Antibody Fv variants against a bacterial YozE SAM-like domain-containing protein

Target, YozE SAM-like domain-containing protein: MERDNLMHGARTALNTIPELREWAENYLKEKTRRENPAMSEEEFEQYWKYHKPEIIHSGAAEAVAAYRKRWQE

Starting Fv, with the heavy and light chains each numbered sequentially: VH: EVQLVESGGGLVKPGGSLRLSCAASGFTFKYFSMHWVRQTPEKRLEWVATIASFLDKTYFPDSVKGRFTISRDNAKNSLYLQMNSLRAEDTAVYYCARPYLDSNGNLIYAMAVWGQGTTVTVSS VL: DIVMTQTPLSLSVTPGQPASISCKSSQRLVDSDGDTWLNWYLQKPGQSPQLLIYYVSKRFSGVPDRFSGSGSGTDFTLKISRVEAEDVGVYYCMQYTDSPRTFGGGTKVEIK

All structures and outcomes described here are computed predictions, and none has been checked by experiment.

1. The substitution is S to I at position 33 of the heavy chain. The model says it greatly weakens the interface relative to the starting design, which remains the reference. Heavy S33, in CDR-H1, lies against target Y50 and hydrogen bonds to target H51. With isoleucine, the complex cannot be modelled reliably. A likely reading is that this site has little room for a branched hydrocarbon, which also lacks the hydroxyl needed for the bond.

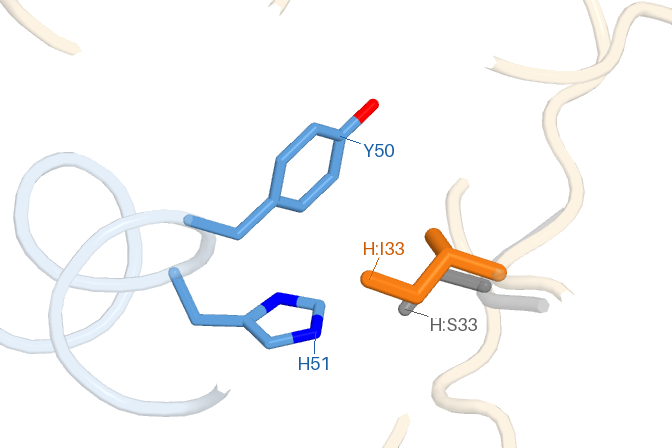
Heavy S to I at position 33, with the old side chain in gray, the new one in orange, and target Y50 and H51 in blue. Dashes in these pictures mark polar contacts in a single prediction; the text counts only contacts that most of the models share.

2. The binder bearing L to S at position 55 of the heavy chain is predicted to stick to the target better than the reference. The leucine, in CDR-H2, has no lasting partner, whereas serine hydrogen bonds to target Y47. The gain plausibly comes from exchanging an unused hydrophobic group for a small polar one that can pair with the tyrosine. This design becomes the reference.

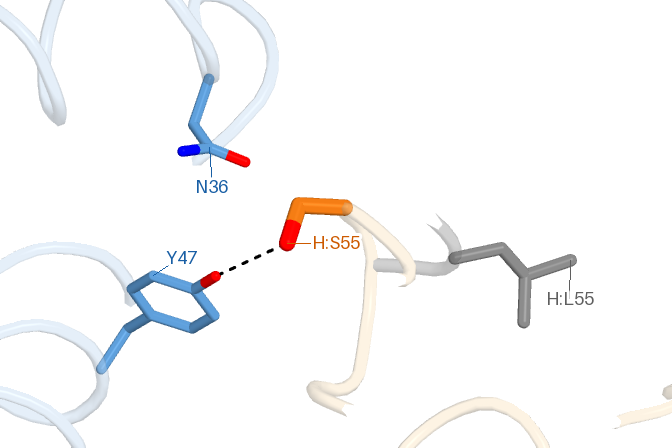
Heavy L to S at position 55 with target N36 and Y47, the old binder laid onto the new pose.

3. This design combines S to T at position 32 and S to Y at position 99, both in the light chain. One would expect it to bind about as tightly as the reference. In CDR-L1, threonine preserves the hydrogen bonds to target E25 and K52 and adds packing against target R21 and E25. In CDR-L3, tyrosine still covers target P53, E54 and H57, but the backbone hydrogen bond to H57 disappears. Heavy W47 also loses contact with target E54, and heavy Y59 with target I55. Gains and losses may cancel, and neither substitution is kept.

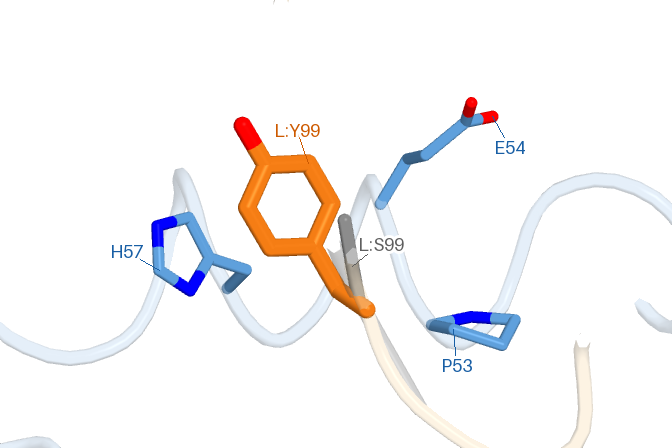
Light S to Y at position 99 beside target P53, E54 and H57.

4. The heavy chain takes N to I at position 106 and L to F at position 107, both in CDR-H3. According to the model, the pair weakens the interface. Heavy residue 106 only grazes target Q46 in either form. Heavy L107 spans target Q46 and Y50, while phenylalanine meets Y50 alone. Heavy T50 gains a hydrogen bond to target E54 and heavy Y109 gains one to the target K49 backbone, but light Y96 lets go of target Y50. The rigid ring may disturb the fit around that tyrosine, although its effect is not isolated. The reference stands.

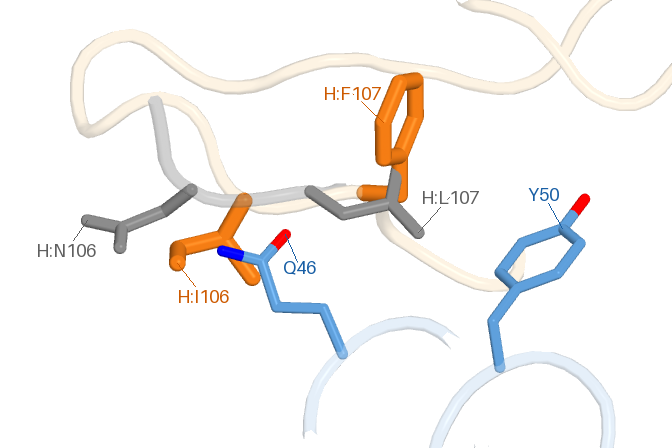
Heavy N to I at position 106 and L to F at position 107, with target Q46 and Y50.

5. With P to D at position 99 and I to L at position 108 of the heavy chain, the binder is predicted to hold the target far less well than the reference. Within CDR-H3, heavy P99 rests against target Y50, which heavy I108 only brushes. The variant has no dependable modelled arrangement. Aspartate is the likelier cause, since it removes proline's backbone constraint and puts a charge at a nonpolar contact, but the leucine may contribute. Both are set aside.

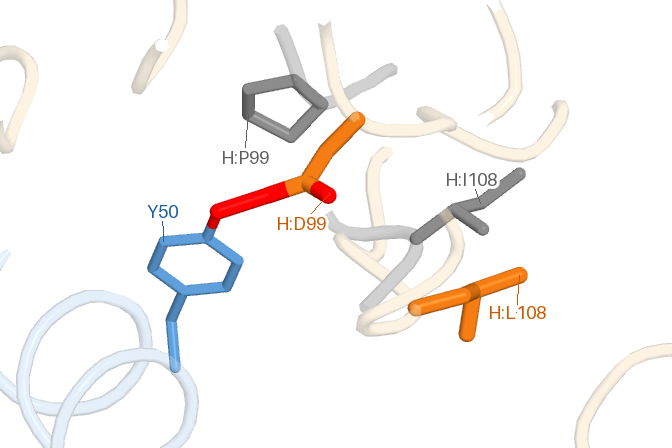
Heavy P to D at position 99 and I to L at position 108, with target Y50.

6. Here P to D at position 99 is paired with L to Y at position 107, again in the heavy chain. One would expect much weaker binding than with the reference. The proline and leucine both supply nonpolar surface to target Y50, and the leucine also reaches target Q46. Once they are replaced, the model cannot place the binder with confidence. Suspicion falls again on aspartate, though it is never tested alone and tyrosine adds bulk of its own. The reference is unchanged.

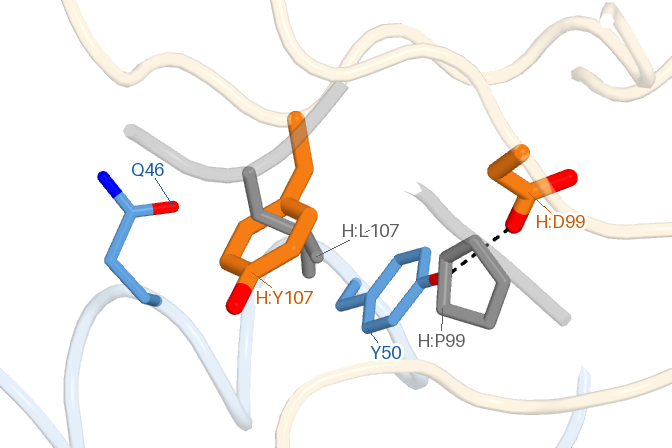
Heavy P to D at position 99 and L to Y at position 107, with target Q46 and Y50.

7. The substitution is Y to K at position 59 of the heavy chain. The model indicates a much weaker interface. Heavy Y59, in CDR-H2, lies across target E54, I55 and S58 on a helix, and no trustworthy structure emerges with lysine. Although lysine could in principle pair with the glutamate, a thin, flexible side chain seems a poor replacement for the broad face of a ring. Tyrosine stays.

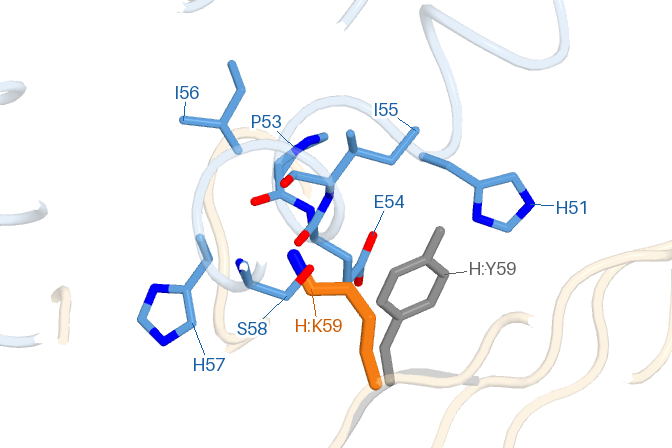
Heavy Y to K at position 59, laid onto the earlier design's pose, with target residues including E54, I55 and S58.

8. The binder bearing D to W at position 98 and P to A at position 100 of the light chain is predicted to stick far worse than the reference. Light D98 has only marginal contact with target P53, as does light P100 with target H57, yet the variant cannot be positioned reliably. Direct contacts do not explain so large an effect. Added bulk or the loss of proline may reshape CDR-L3, displacing light S99 and R101. Neither substitution is carried forward.

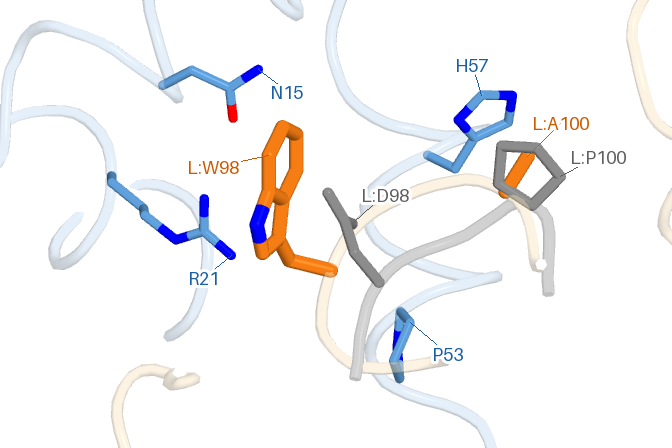
Light D to W at position 98 and P to A at position 100, with target N15, R21, P53 and H57.

9. This design has T to E at position 97 of the light chain. One would expect it to bind more weakly than the reference. Either residue at this CDR-L3 site scarcely reaches target P53, so the effect appears indirect. Target K49 loses its packing with heavy Y109 and its salt bridge with light D31, and light S32 loses its hydrogen bond to target E25, while light W37 gains contact with target Y50. An extra negative charge may unsettle the already acidic CDR-L1. Threonine is retained.

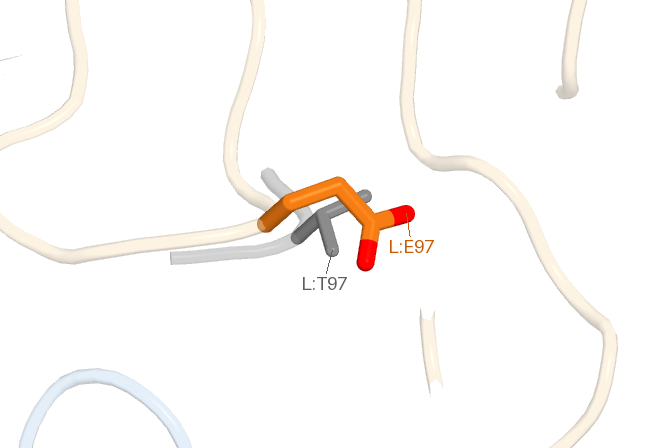
Light T to E at position 97, with no target residue near enough to be drawn.

10. The substitutions are A to Y at position 52 of the heavy chain and D to W at position 35 of the light chain. The model says they severely weaken the interface. Heavy A52, in CDR-H2, fits against target Y47 and H51, and light D35, in CDR-L1, forms a salt bridge with target K49. The variant's placement is too uncertain to read contacts from. Tyrosine probably crowds a space suited to a methyl group, and tryptophan trades a complementary charge for bulk, but their shares cannot be separated. The reference stands.

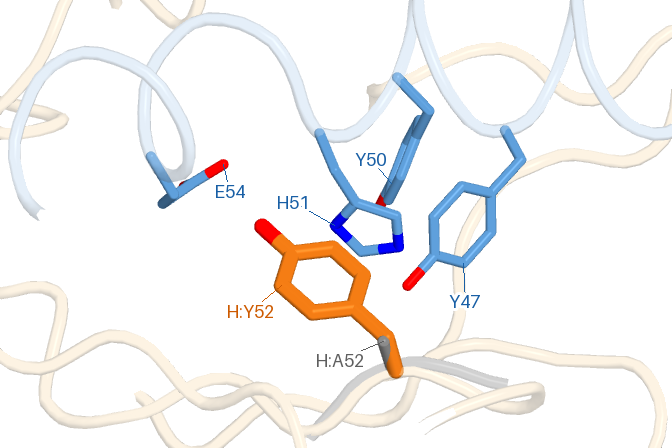
Heavy A to Y at position 52, laid onto the earlier design's pose, with target Y47, Y50, H51 and E54.

11. Carrying N to H at position 106 of the heavy chain and Y to Q at position 96 of the light chain, the binder is predicted to hold the target better than the reference. Heavy residue 106 remains at the fringe of target Q46. Light Y96, in CDR-L3, contacts target Y50, P53 and E54, hydrogen bonding to E54 and the Y50 backbone, whereas glutamine merely skims Y50 and P53. Light D31 gains a salt bridge to target K52, while light D31, D33 and D35 lose theirs to target K49. These changes, mostly losses, do not account for the improvement, and neither substitution can be credited alone. Both enter the reference.

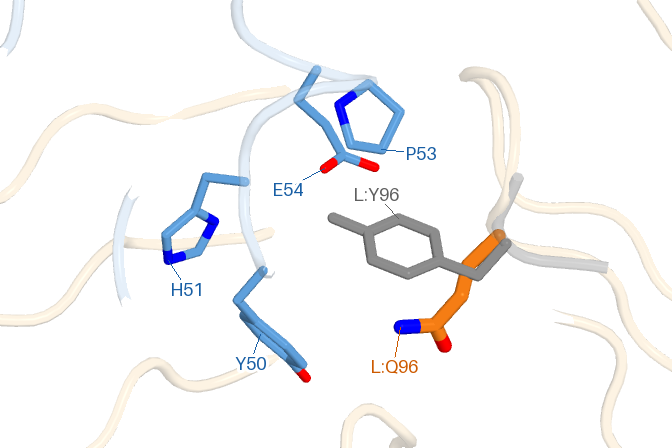
Light Y to Q at position 96 beside target Y50, H51, P53 and E54.

12. This design makes F to S at position 54 of the heavy chain and Q to R at position 96 of the light chain. One would expect it to bind more tightly than the reference. Arginine lies against target Y50 and hydrogen bonds to the backbone of target K49 and Y50, a role suited to a long side chain rich in donors. In CDR-H2, serine gives up phenylalanine's contact with target M39 and only approaches target N36 and Y47, and neighbouring heavy S55 loses its bond to target Y47. The contacts point to arginine as the source of the gain, without isolating it. The design becomes the reference with both substitutions.

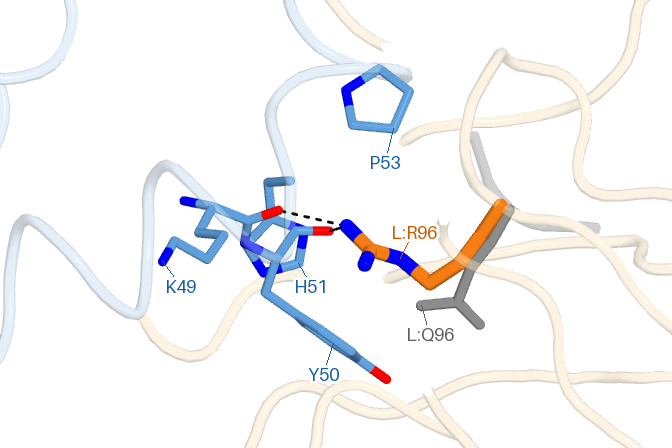
Light Q to R at position 96 beside target K49, Y50, H51 and P53.

13. The substitutions are L to Y at position 107 of the heavy chain and R to T at position 96 of the light chain. In the model, they greatly weaken the interface. Threonine loses arginine's hold on target K49 and Y50 and just grazes target P53. Heavy Y107 keeps a backbone hydrogen bond to target Q46 and contact with target Y50, but neither it nor heavy Y109 now packs against Q46. Heavy H106 takes up contact there, and light D31 and D33 regain salt bridges to target K49, apparently without making up the loss. Either substitution could be responsible, and neither is kept.

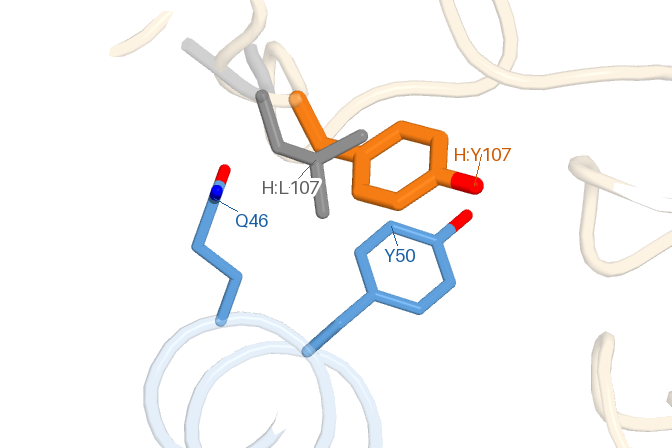
Heavy L to Y at position 107 beside target Q46 and Y50.

14. The binder bearing T to H at position 50 of the heavy chain and R to I at position 101 of the light chain is predicted to stick less well than the reference. Heavy T50, in CDR-H2, hardly meets target H51, whereas histidine packs against target Y50 and H51 and hydrogen bonds to H51 and E54. In CDR-L3, isoleucine forfeits arginine's salt bridge to target E54 and its bond to the target Y50 backbone. Heavy Y109 now engages target E54, but heavy L107 releases target Q46 and heavy A52 releases target Y47. New hydrogen bonds to the glutamate may be an inadequate substitute for its charged partner. The reference is retained.

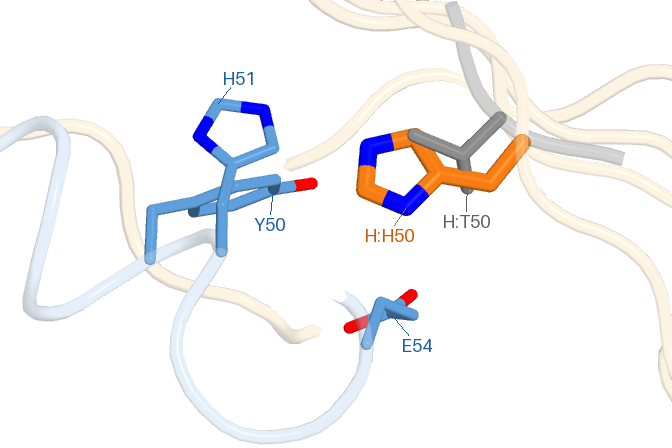
Heavy T to H at position 50 beside target Y50, H51 and E54.

15. This design has S to Y at position 32 of the light chain. One would expect about the same affinity as the reference. Serine's hydrogen bonds to target E25 and K52 give way to packing against target R21 and E25, and light D33 comes close to the similarly charged E25. The added surface may offset the polar losses, or this site may simply contribute little. Serine stays.

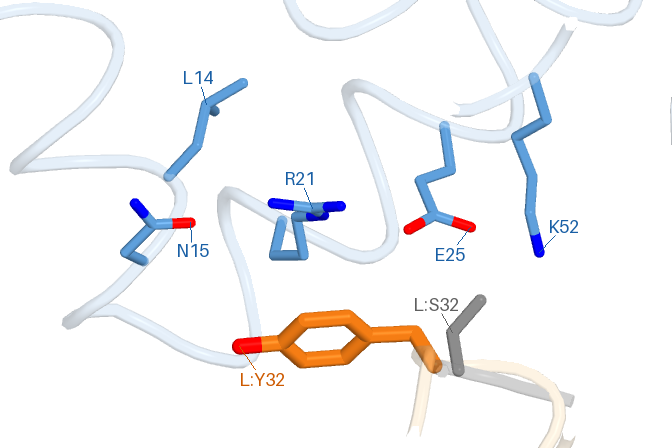
Light S to Y at position 32, with target residues including R21, E25 and K52.

16. The substitution is S to N at position 32 of the light chain. The model says it leaves the strength of the interface essentially intact. Asparagine rests against target E25 without serine's hydrogen bonds to target E25 and K52, and light D33 again approaches the glutamate. Since tyrosine and asparagine both shed these bonds at no clear cost, the bonds appear dispensable. The reference is unchanged.

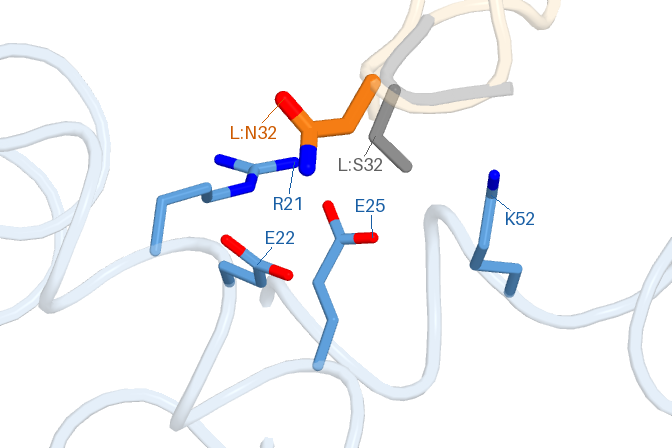
Light S to N at position 32 beside target R21, E22, E25 and K52.

17. With S to K at position 99 of the light chain, the binder is predicted to stick far worse than the reference. Light S99 nestles against target P53, E54 and H57, with a hydrogen bond to E54 and a backbone hydrogen bond to H57. Lysine yields no reliable complex. Size alone is an unlikely cause, because tyrosine is tolerated in design 3, albeit in a different background. Positive charge near light R96 and R101 may be the difficulty, despite the nearby target glutamate. The substitution is not adopted.

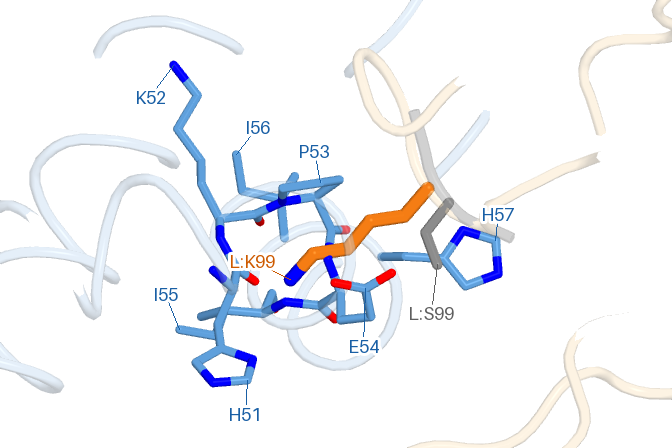
Light S to K at position 99, laid onto the earlier design's pose, with target residues including P53, E54 and H57.

The best of the series is design 12, which has a confidently modelled interface and is predicted to bind far better than the start. It differs from the start by F to S at position 54, L to S at position 55 and N to H at position 106 of the heavy chain, and by Y to R at position 96 of the light chain.

Its sequence is: VH: EVQLVESGGGLVKPGGSLRLSCAASGFTFKYFSMHWVRQTPEKRLEWVATIASSSDKTYFPDSVKGRFTISRDNAKNSLYLQMNSLRAEDTAVYYCARPYLDSNGHLIYAMAVWGQGTTVTVSS VL: DIVMTQTPLSLSVTPGQPASISCKSSQRLVDSDGDTWLNWYLQKPGQSPQLLIYYVSKRFSGVPDRFSGSGSGTDFTLKISRVEAEDVGVYYCMQRTDSPRTFGGGTKVEIK

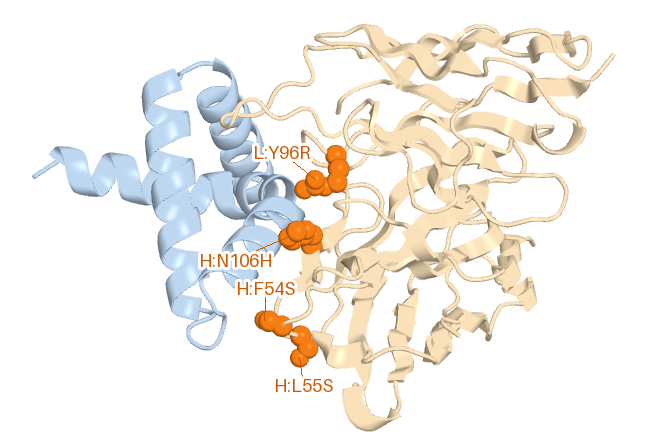
The whole final complex, with the target in pale blue, the binder in pale orange, and side chains that differ from the start as orange spheres.

The predictions favor a binder that surrounds target Y50 and follows the helical surface from target Q46 to S58. Heavy S33, H35, P99, L107 and Y109 enclose that tyrosine, while arginines at light 96 and 101 donate hydrogen bonds to its backbone, and light R101 also pairs with target E54. Small side chains appear to suit heavy 33 and 52 beside target H51, an aromatic ring suits heavy 59, and serine is preferred to leucine at heavy 55. Light 32 accepts varied side chains, and salt bridges to target K49 seem optional.

The predictions disfavor isoleucine at heavy 33, lysine at heavy 59 or light 99, and glutamate at light 97. On the less certain evidence of paired substitutions, they also argue against aspartate at heavy 99, aromatic bulk at heavy 52 or 107 and light 35 or 98, and removal of light P100 or either CDR-L3 arginine.